Fitting a minibinder to an ArsR/SmtB family transcription factor

A phenylalanine on an early helix of our target lies against several greasy side chains of the starting binder, with more nonpolar surface nearby and charged residues around the edge. The target is an ArsR/SmtB family transcription factor from Niveibacterium, possibly just one domain of it. Every structure and binding change we will discuss is a computational prediction, not an observation.

Here is the target: MNRDDAATVFESLASGIRLDVFRLLVRQGPAGMVAGDLASALDIAPNKLSFHLKSLLHTGLATVEQEGRFQRYRPNIARVAELVTYLTAECCGGRPEACADLLTTPCCPDAPDEIDAHHDAHP

And here is the starting minibinder: GRPRRIRRFLQDLARAISEFFAENGRFDFRRLNRRDIYNILERAAFRFLRRRRRGRGRRRDFDDDDRRDLRILRDFFDVIFEVLEVLRRQARR

Here is the predicted structure of the unmutated complex.
Amino acid sequence: MNRDDAATVFESLASGIRLDVFRLLVRQGPAGMVAGDLASALDIAPNKLSFHLKSLLHTGLATVEQEGRFQRYRPNIARVAELVTYLTAECCGGRPEACADLLTTPCCPDAPDEIDAHHDAHP
Amino acid sequence: GRPRRIRRFLQDLARAISEFFAENGRFDFRRLNRRDIYNILERAAFRFLRRRRRGRGRRRDFDDDDRRDLRILRDFFDVIFEVLEVLRRQARR
């Protein structure tokens, strides 16, 4: 994830409504939630919810699956993990690869002073 | 513009995370407890506030725009924390 991607994902989540939608999806877990139930749970007009769901789809924060007549939305929590990995890239003494995956690799597996020779630390 | 302000905030957040690890000697995000995560998020919020205050304002209390931004940031951090908890539990198997 580069800087522009990170800004795009953050901006999609930097909305009270989209945060509430995404948080509710995260709390449902892998099962996600159908659009009608999302609208009811958040007390949001269906057309307003649809607009925000499209934003989450376009930024990759949600996926949608058709279940007959209904559309089930699920959170893409890996996308948020990518954002967090981007945000923590500086904590490993400028070795971004050491912090590339927050959840599978320890950040800075060694002392922070070993990383003096690299020159392309990406923030 | 709004995209540039978001990028600057992301830089402030990255620095707050880096400072937390430097002060606390922790380098494994999977071992962070809830208090550590809140400490990081609080530090990032204070850096964001401090940046807005440096506009040479004499006394710079929160205005309504600052309050709105802080509420959005708080909610954003709450979502990130919830996602990290989900992912941490999946990694434990």

The binder's first and third helices, and the loop after the first, meet the target. Each change is made to the binder and compared with the working design, the best so far.

Design 1. We modify the binder through L13N + F29K, and its predicted affinity falls. Binder L13 had rested against target L87, and binder F29 against target T88 and L102. Now the model cannot place the binder reliably. Trading greasy side chains for polar ones is a likely cause, though we cannot divide the blame. We keep the starting design.

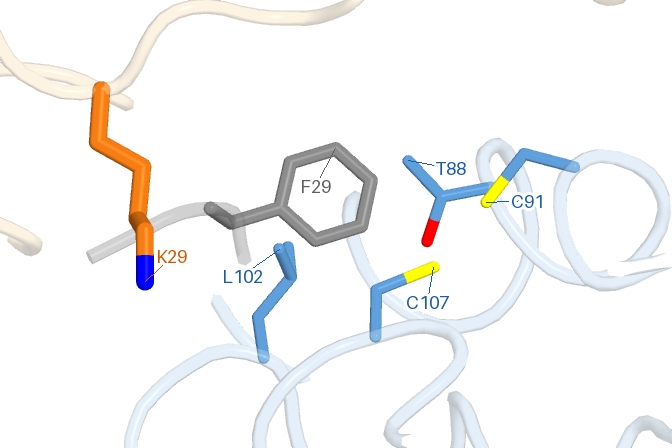
F29K, laid onto the earlier pose, is shown near target T88, C91, L102 and C107, with the old side chain gray, the new one orange and target residues blue. Dashes in these pictures mark polar contacts in a single prediction; the description keeps to bonds found in a majority of the models.

Design 2. We evaluate I72D, which hurts predicted binding. The isoleucine, on the third helix, had covered target A14, and with aspartate no dependable pose emerges. An alanine offers a carboxylate nothing in return for shedding its water, which may explain the loss.

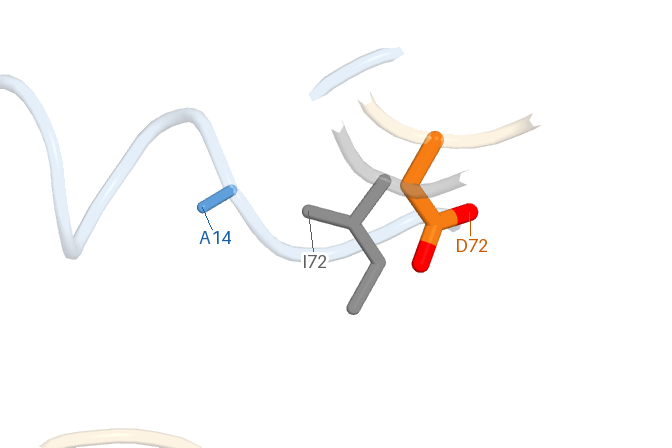
I72D is shown beside target A14.

Design 3. For R7D + E82K, computed affinity is lower than the working design's. Binder R7 had formed a salt bridge with target D4, and binder E82 with target R23 and R27. Reversing both charges plausibly turns attraction into repulsion, and the placement becomes uncertain. Neither change is tested alone.

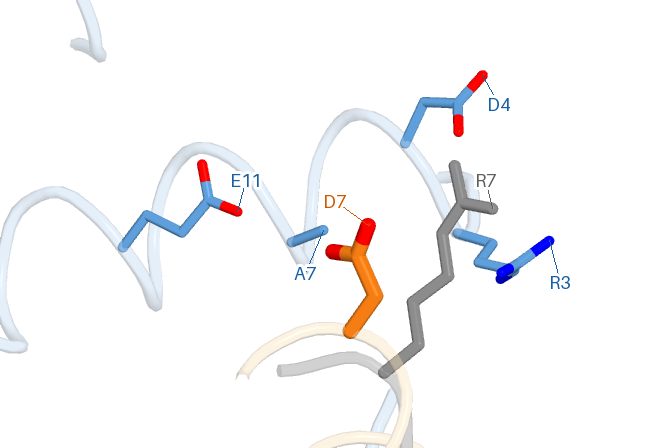
R7D is shown with target R3, D4, A7 and E11.

Design 4. Modelling A91E suggests essentially unchanged binding. This alanine, near the binder's end, only grazed target L103, and the glutamate finds no lasting partner. The binder moves and its L73 leaves target F10, at no clear cost. We stay with the starting design.

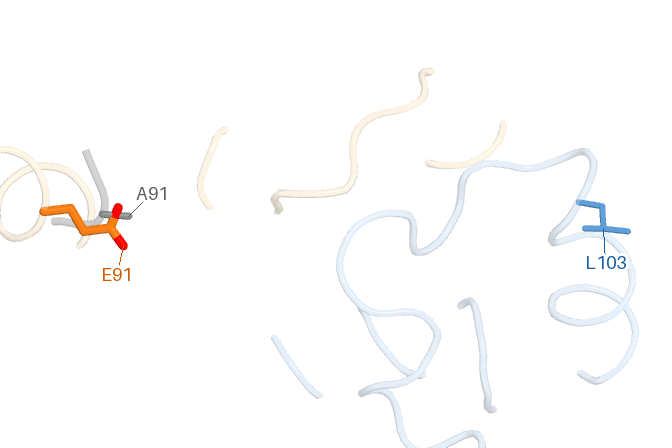
A91E is shown near target L103.

Design 5. As for P3R + F29W, the binder is predicted to bind better. On the first helix, the proline had only brushed target E11; arginine forms a salt bridge with it, hydrogen-bonds to target T8 and lies against target A7. In the loop, tryptophan keeps the phenylalanine's hold on target T88 and L102 and extends to V84. Either change could be responsible, and the whole binder also resettles. This becomes the working design.

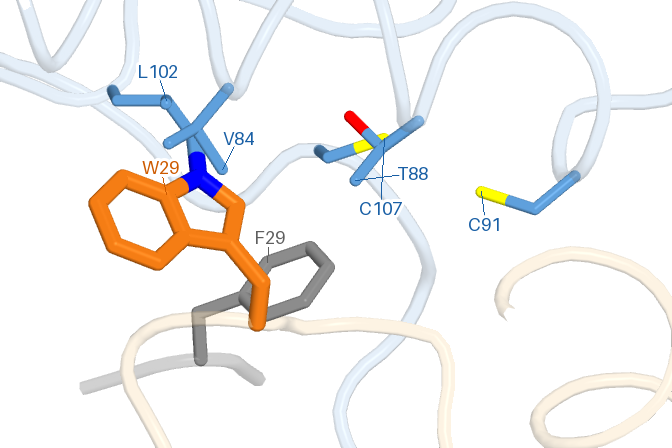
F29W is shown among target V84, T88, C91, L102 and C107.

Design 6. With F27Y, the binder's modelled affinity falls. The loop phenylalanine has no consistent partner in the working design, whereas tyrosine touches target C108 and A111 and makes a main-chain hydrogen bond with C107. But as the binder shifts, its D75 leaves target L19 and its I80 leaves target V84. Those losses may outweigh the gains, so phenylalanine stays.

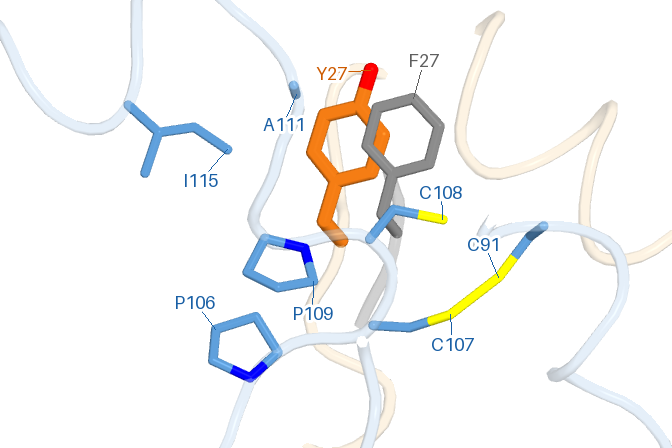
F27Y is shown near target C107, C108 and A111.

Design 7. Next we evaluate E23M + R43Y, which weakens computed binding. Binder position 23 holds no target residue before or after, and the second helix's R43 gives up only a glancing touch on target P123. Elsewhere, binder R2 loses its salt bridge to target E11, and binder I17 slips off target T88. Any effect seems indirect, since the local contacts do not explain it.

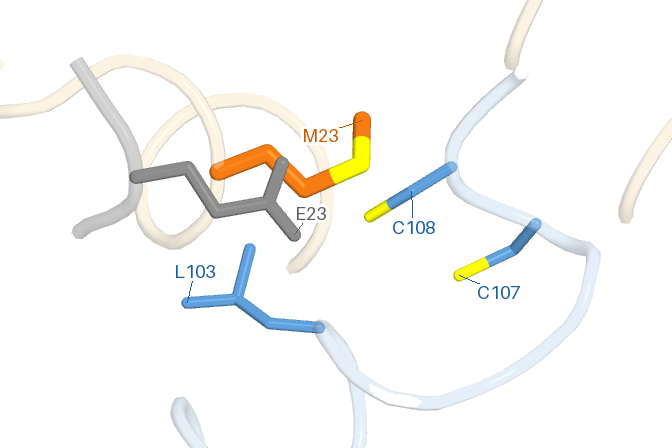
E23M is shown with target L103, C107 and C108, the old binder laid onto the new pose.

Design 8. Variant E82D has lower predicted affinity than the working design. The shorter acid on the third helix pairs with target R23 instead of R27, and in the altered pose binder F21 loses target T88. The charge is the same, so reach may matter here. We keep glutamate.

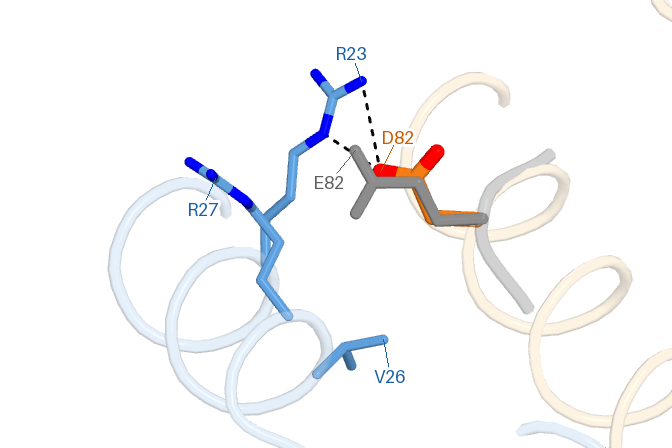
E82D is shown with target R23, V26 and R27.

Design 9. The calculation for L87W suggests poorer binding. Late in the third helix, tryptophan keeps the leucine's contact with target I77 and adds A81. However, binder F21 comes off target T88, and binder D75 loses its salt bridge to target R23. The bulky ring may fit only by displacing the binder.

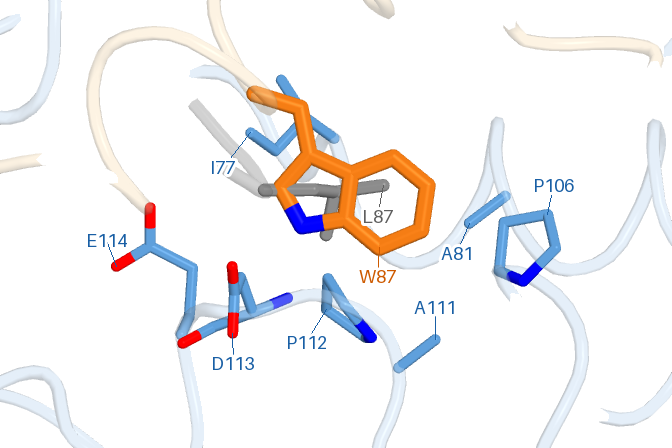
L87W is shown near target I77 and A81.

Design 10. As for R31S + D75E, the binder ends up worse in the prediction. Loop position 31 has no regular target partner either way. Binder D75 had leaned on target L19 and paired with target R23, despite the nearby negative charge of D20. Glutamate instead makes just a hydrogen bond from its backbone to R23. That looks like the cost, but this pair cannot establish it, and we take neither change.

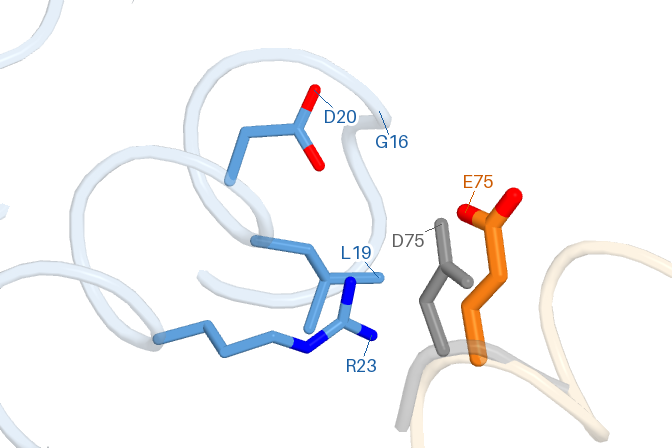
D75E is shown with target G16, L19, D20 and R23.

Design 11. Through I17F, the binder's predicted affinity rises sharply. The isoleucine, on the first helix, touched target L87 and T88; phenylalanine keeps both and reaches V84. As the pose adjusts, binder W29 also gains a hydrogen bond to target T85. The broad ring probably covers this largely nonpolar helical face more completely. We carry F17 into the working design.

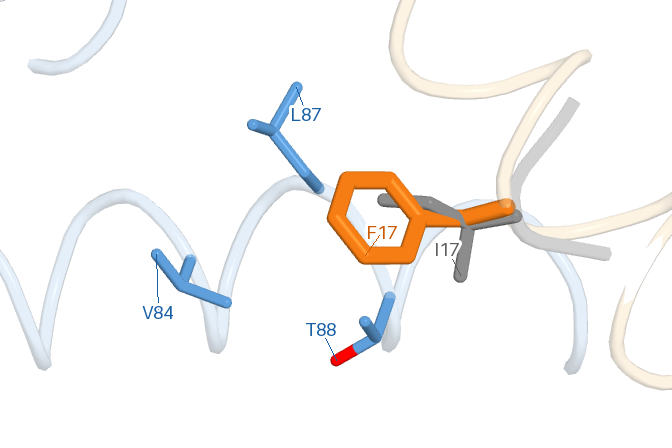
I17F is shown against target V84, L87 and T88, the old binder laid onto the new pose.

Design 12. We evaluate G55Y, which neither helps nor hurts predicted binding. Neither glycine nor tyrosine at this second-helix position keeps hold of the target, so the ring seemingly has nothing to contribute. The working design stands.

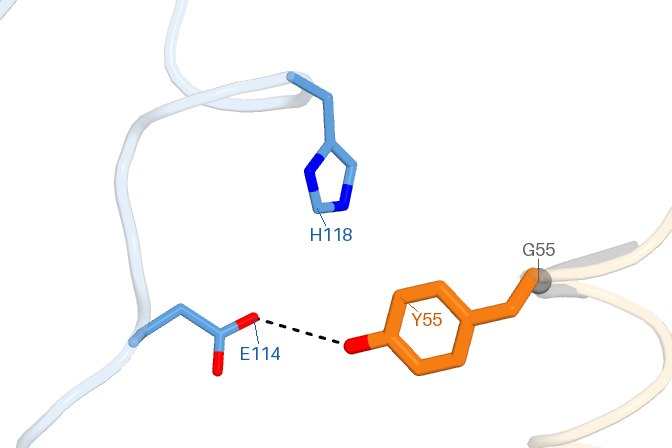
G55Y is shown with target E114 and H118, the old binder laid onto the new pose.

Design 13. For D75E alone, computed affinity is far lower than the working design's. Glutamate gains the backbone hydrogen bond to target R23, but loses target L19 while staying near the like-charged D20. The longer acid apparently fits this spot poorly, which supports our suspicion about design 10.

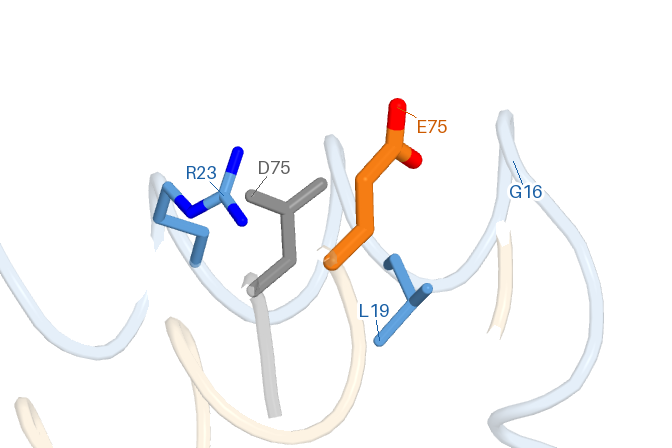
D75E is shown with target G16, L19 and R23.

Design 14. Modelling F9Q + E82Y suggests much poorer binding. Glutamine still touches target F10, though without the first helix's aromatic ring. Tyrosine lies against target R23 and V26, but cannot replace the salt bridge that binder E82 now makes with R23. Either loss could matter, and we keep both original residues.

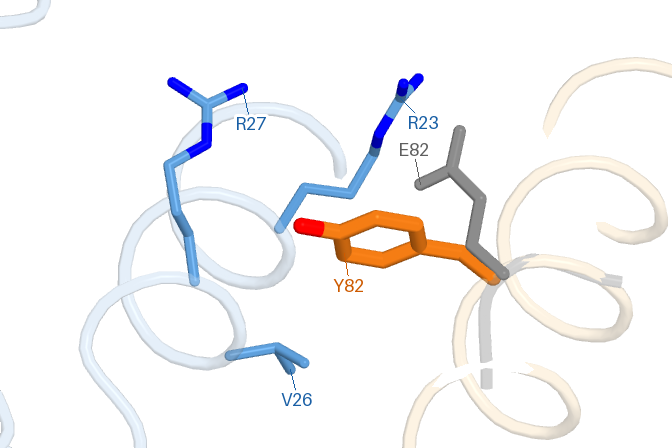
E82Y is shown with target R23, V26 and R27, the old binder laid onto the new pose.

Design 15. As for F17N, the binder is expected to bind far worse. The ring had spanned target V84, L87 and T88, and with asparagine the model finds no trustworthy placement. Phenylalanine beats both isoleucine and asparagine here, suggesting that this patch wants a large nonpolar side chain.

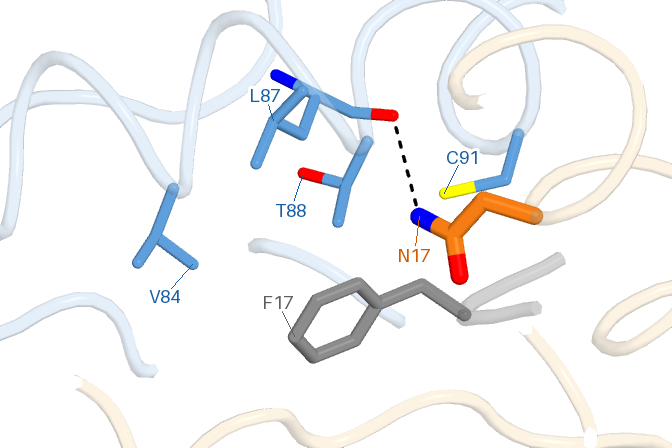
F17N is shown with target V84, L87, T88 and C91.

Design 16. With L13F, the binder's predicted affinity drops steeply. The leucine touched target F10 and L87, while phenylalanine keeps only L87. The loop finds new contacts, but binder F21, F27 and W29 lose target T88, A100 and A81, respectively. One turn from position 17, a ring seems too bulky.

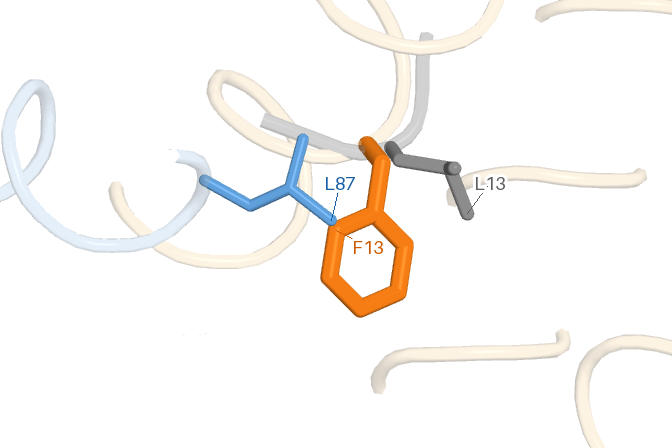
L13F is shown beside target L87, the old binder laid onto the new pose.

Design 17. We evaluate L13I, which helps modelled binding. Isoleucine stays against target F10 and lets go of target L87. The contacts alone do not explain the gain; perhaps its branching fits better without adding bulk. This becomes the working design.

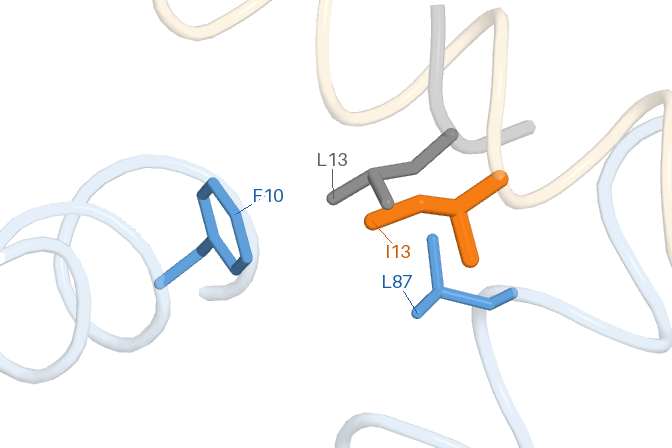
L13I is shown with target F10 and L87.

Design 18. Variant W29Y + D75I has lower predicted affinity than the working design. Tyrosine, like tryptophan, covers target V84 and T88 and hydrogen-bonds to T85, and it adds a hydrogen bond to the backbone of target A81. Isoleucine keeps target L19 but forfeits the salt bridge to target R23. That lost pairing is a plausible cause, though the smaller ring may contribute. We take neither change.

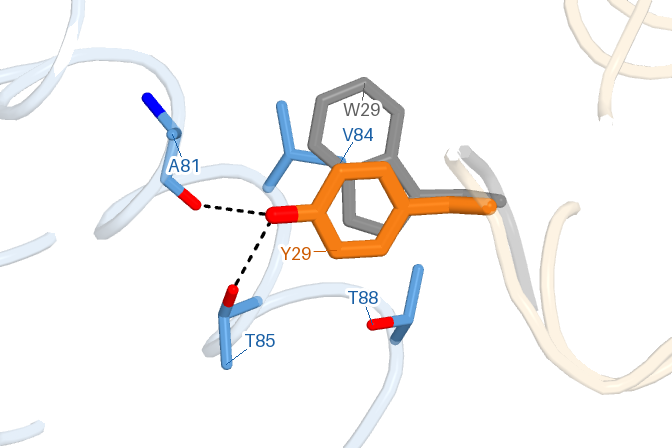
W29Y is shown among target A81, V84, T85 and T88.

The best overall is design 17, carrying P3R + L13I + I17F + F29W. It is predicted to bind far better than the start, with a confidently modelled interface.

Its sequence is: GRRRRIRRFLQDIARAFSEFFAENGRFDWRRLNRRDIYNILERAAFRFLRRRRRGRGRRRDFDDDDRRDLRILRDFFDVIFEVLEVLRRQARR

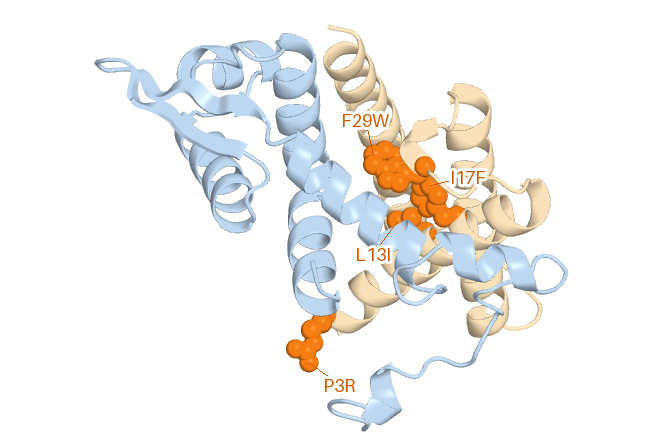
The final complex is shown with the target pale blue, the binder pale orange and the side chains that differ from the start as orange spheres.

So what does this target want? The predictions favor a nonpolar core. Binder I6, F9, L10, I13 and F76 gather around target F10, with compact isoleucine preferred at 13. The target face bearing V84 and T88 favors phenylalanine at binder position 17, and accommodates tryptophan at 29, whose benefit is never isolated. Along the third helix, binder I72 covers target A14, while binder V83, V86 and L87 meet target I77.

At the edge, the predictions favor matched charges of the right length: aspartate at binder 75 and glutamate at 82 for target R23, and arginines on the first helix for target D4 and E11. Arginine at binder 3 stays in the design, although its contacts do not persist in the final model.

They argue against polar side chains in the core, reversed charges at the edge, swapping the lengths of those acids, and bulky rings at binder 13 or 87. New contacts often come with losses elsewhere, so the computed advantage goes to side chains that fit while keeping the rest of the interface seated.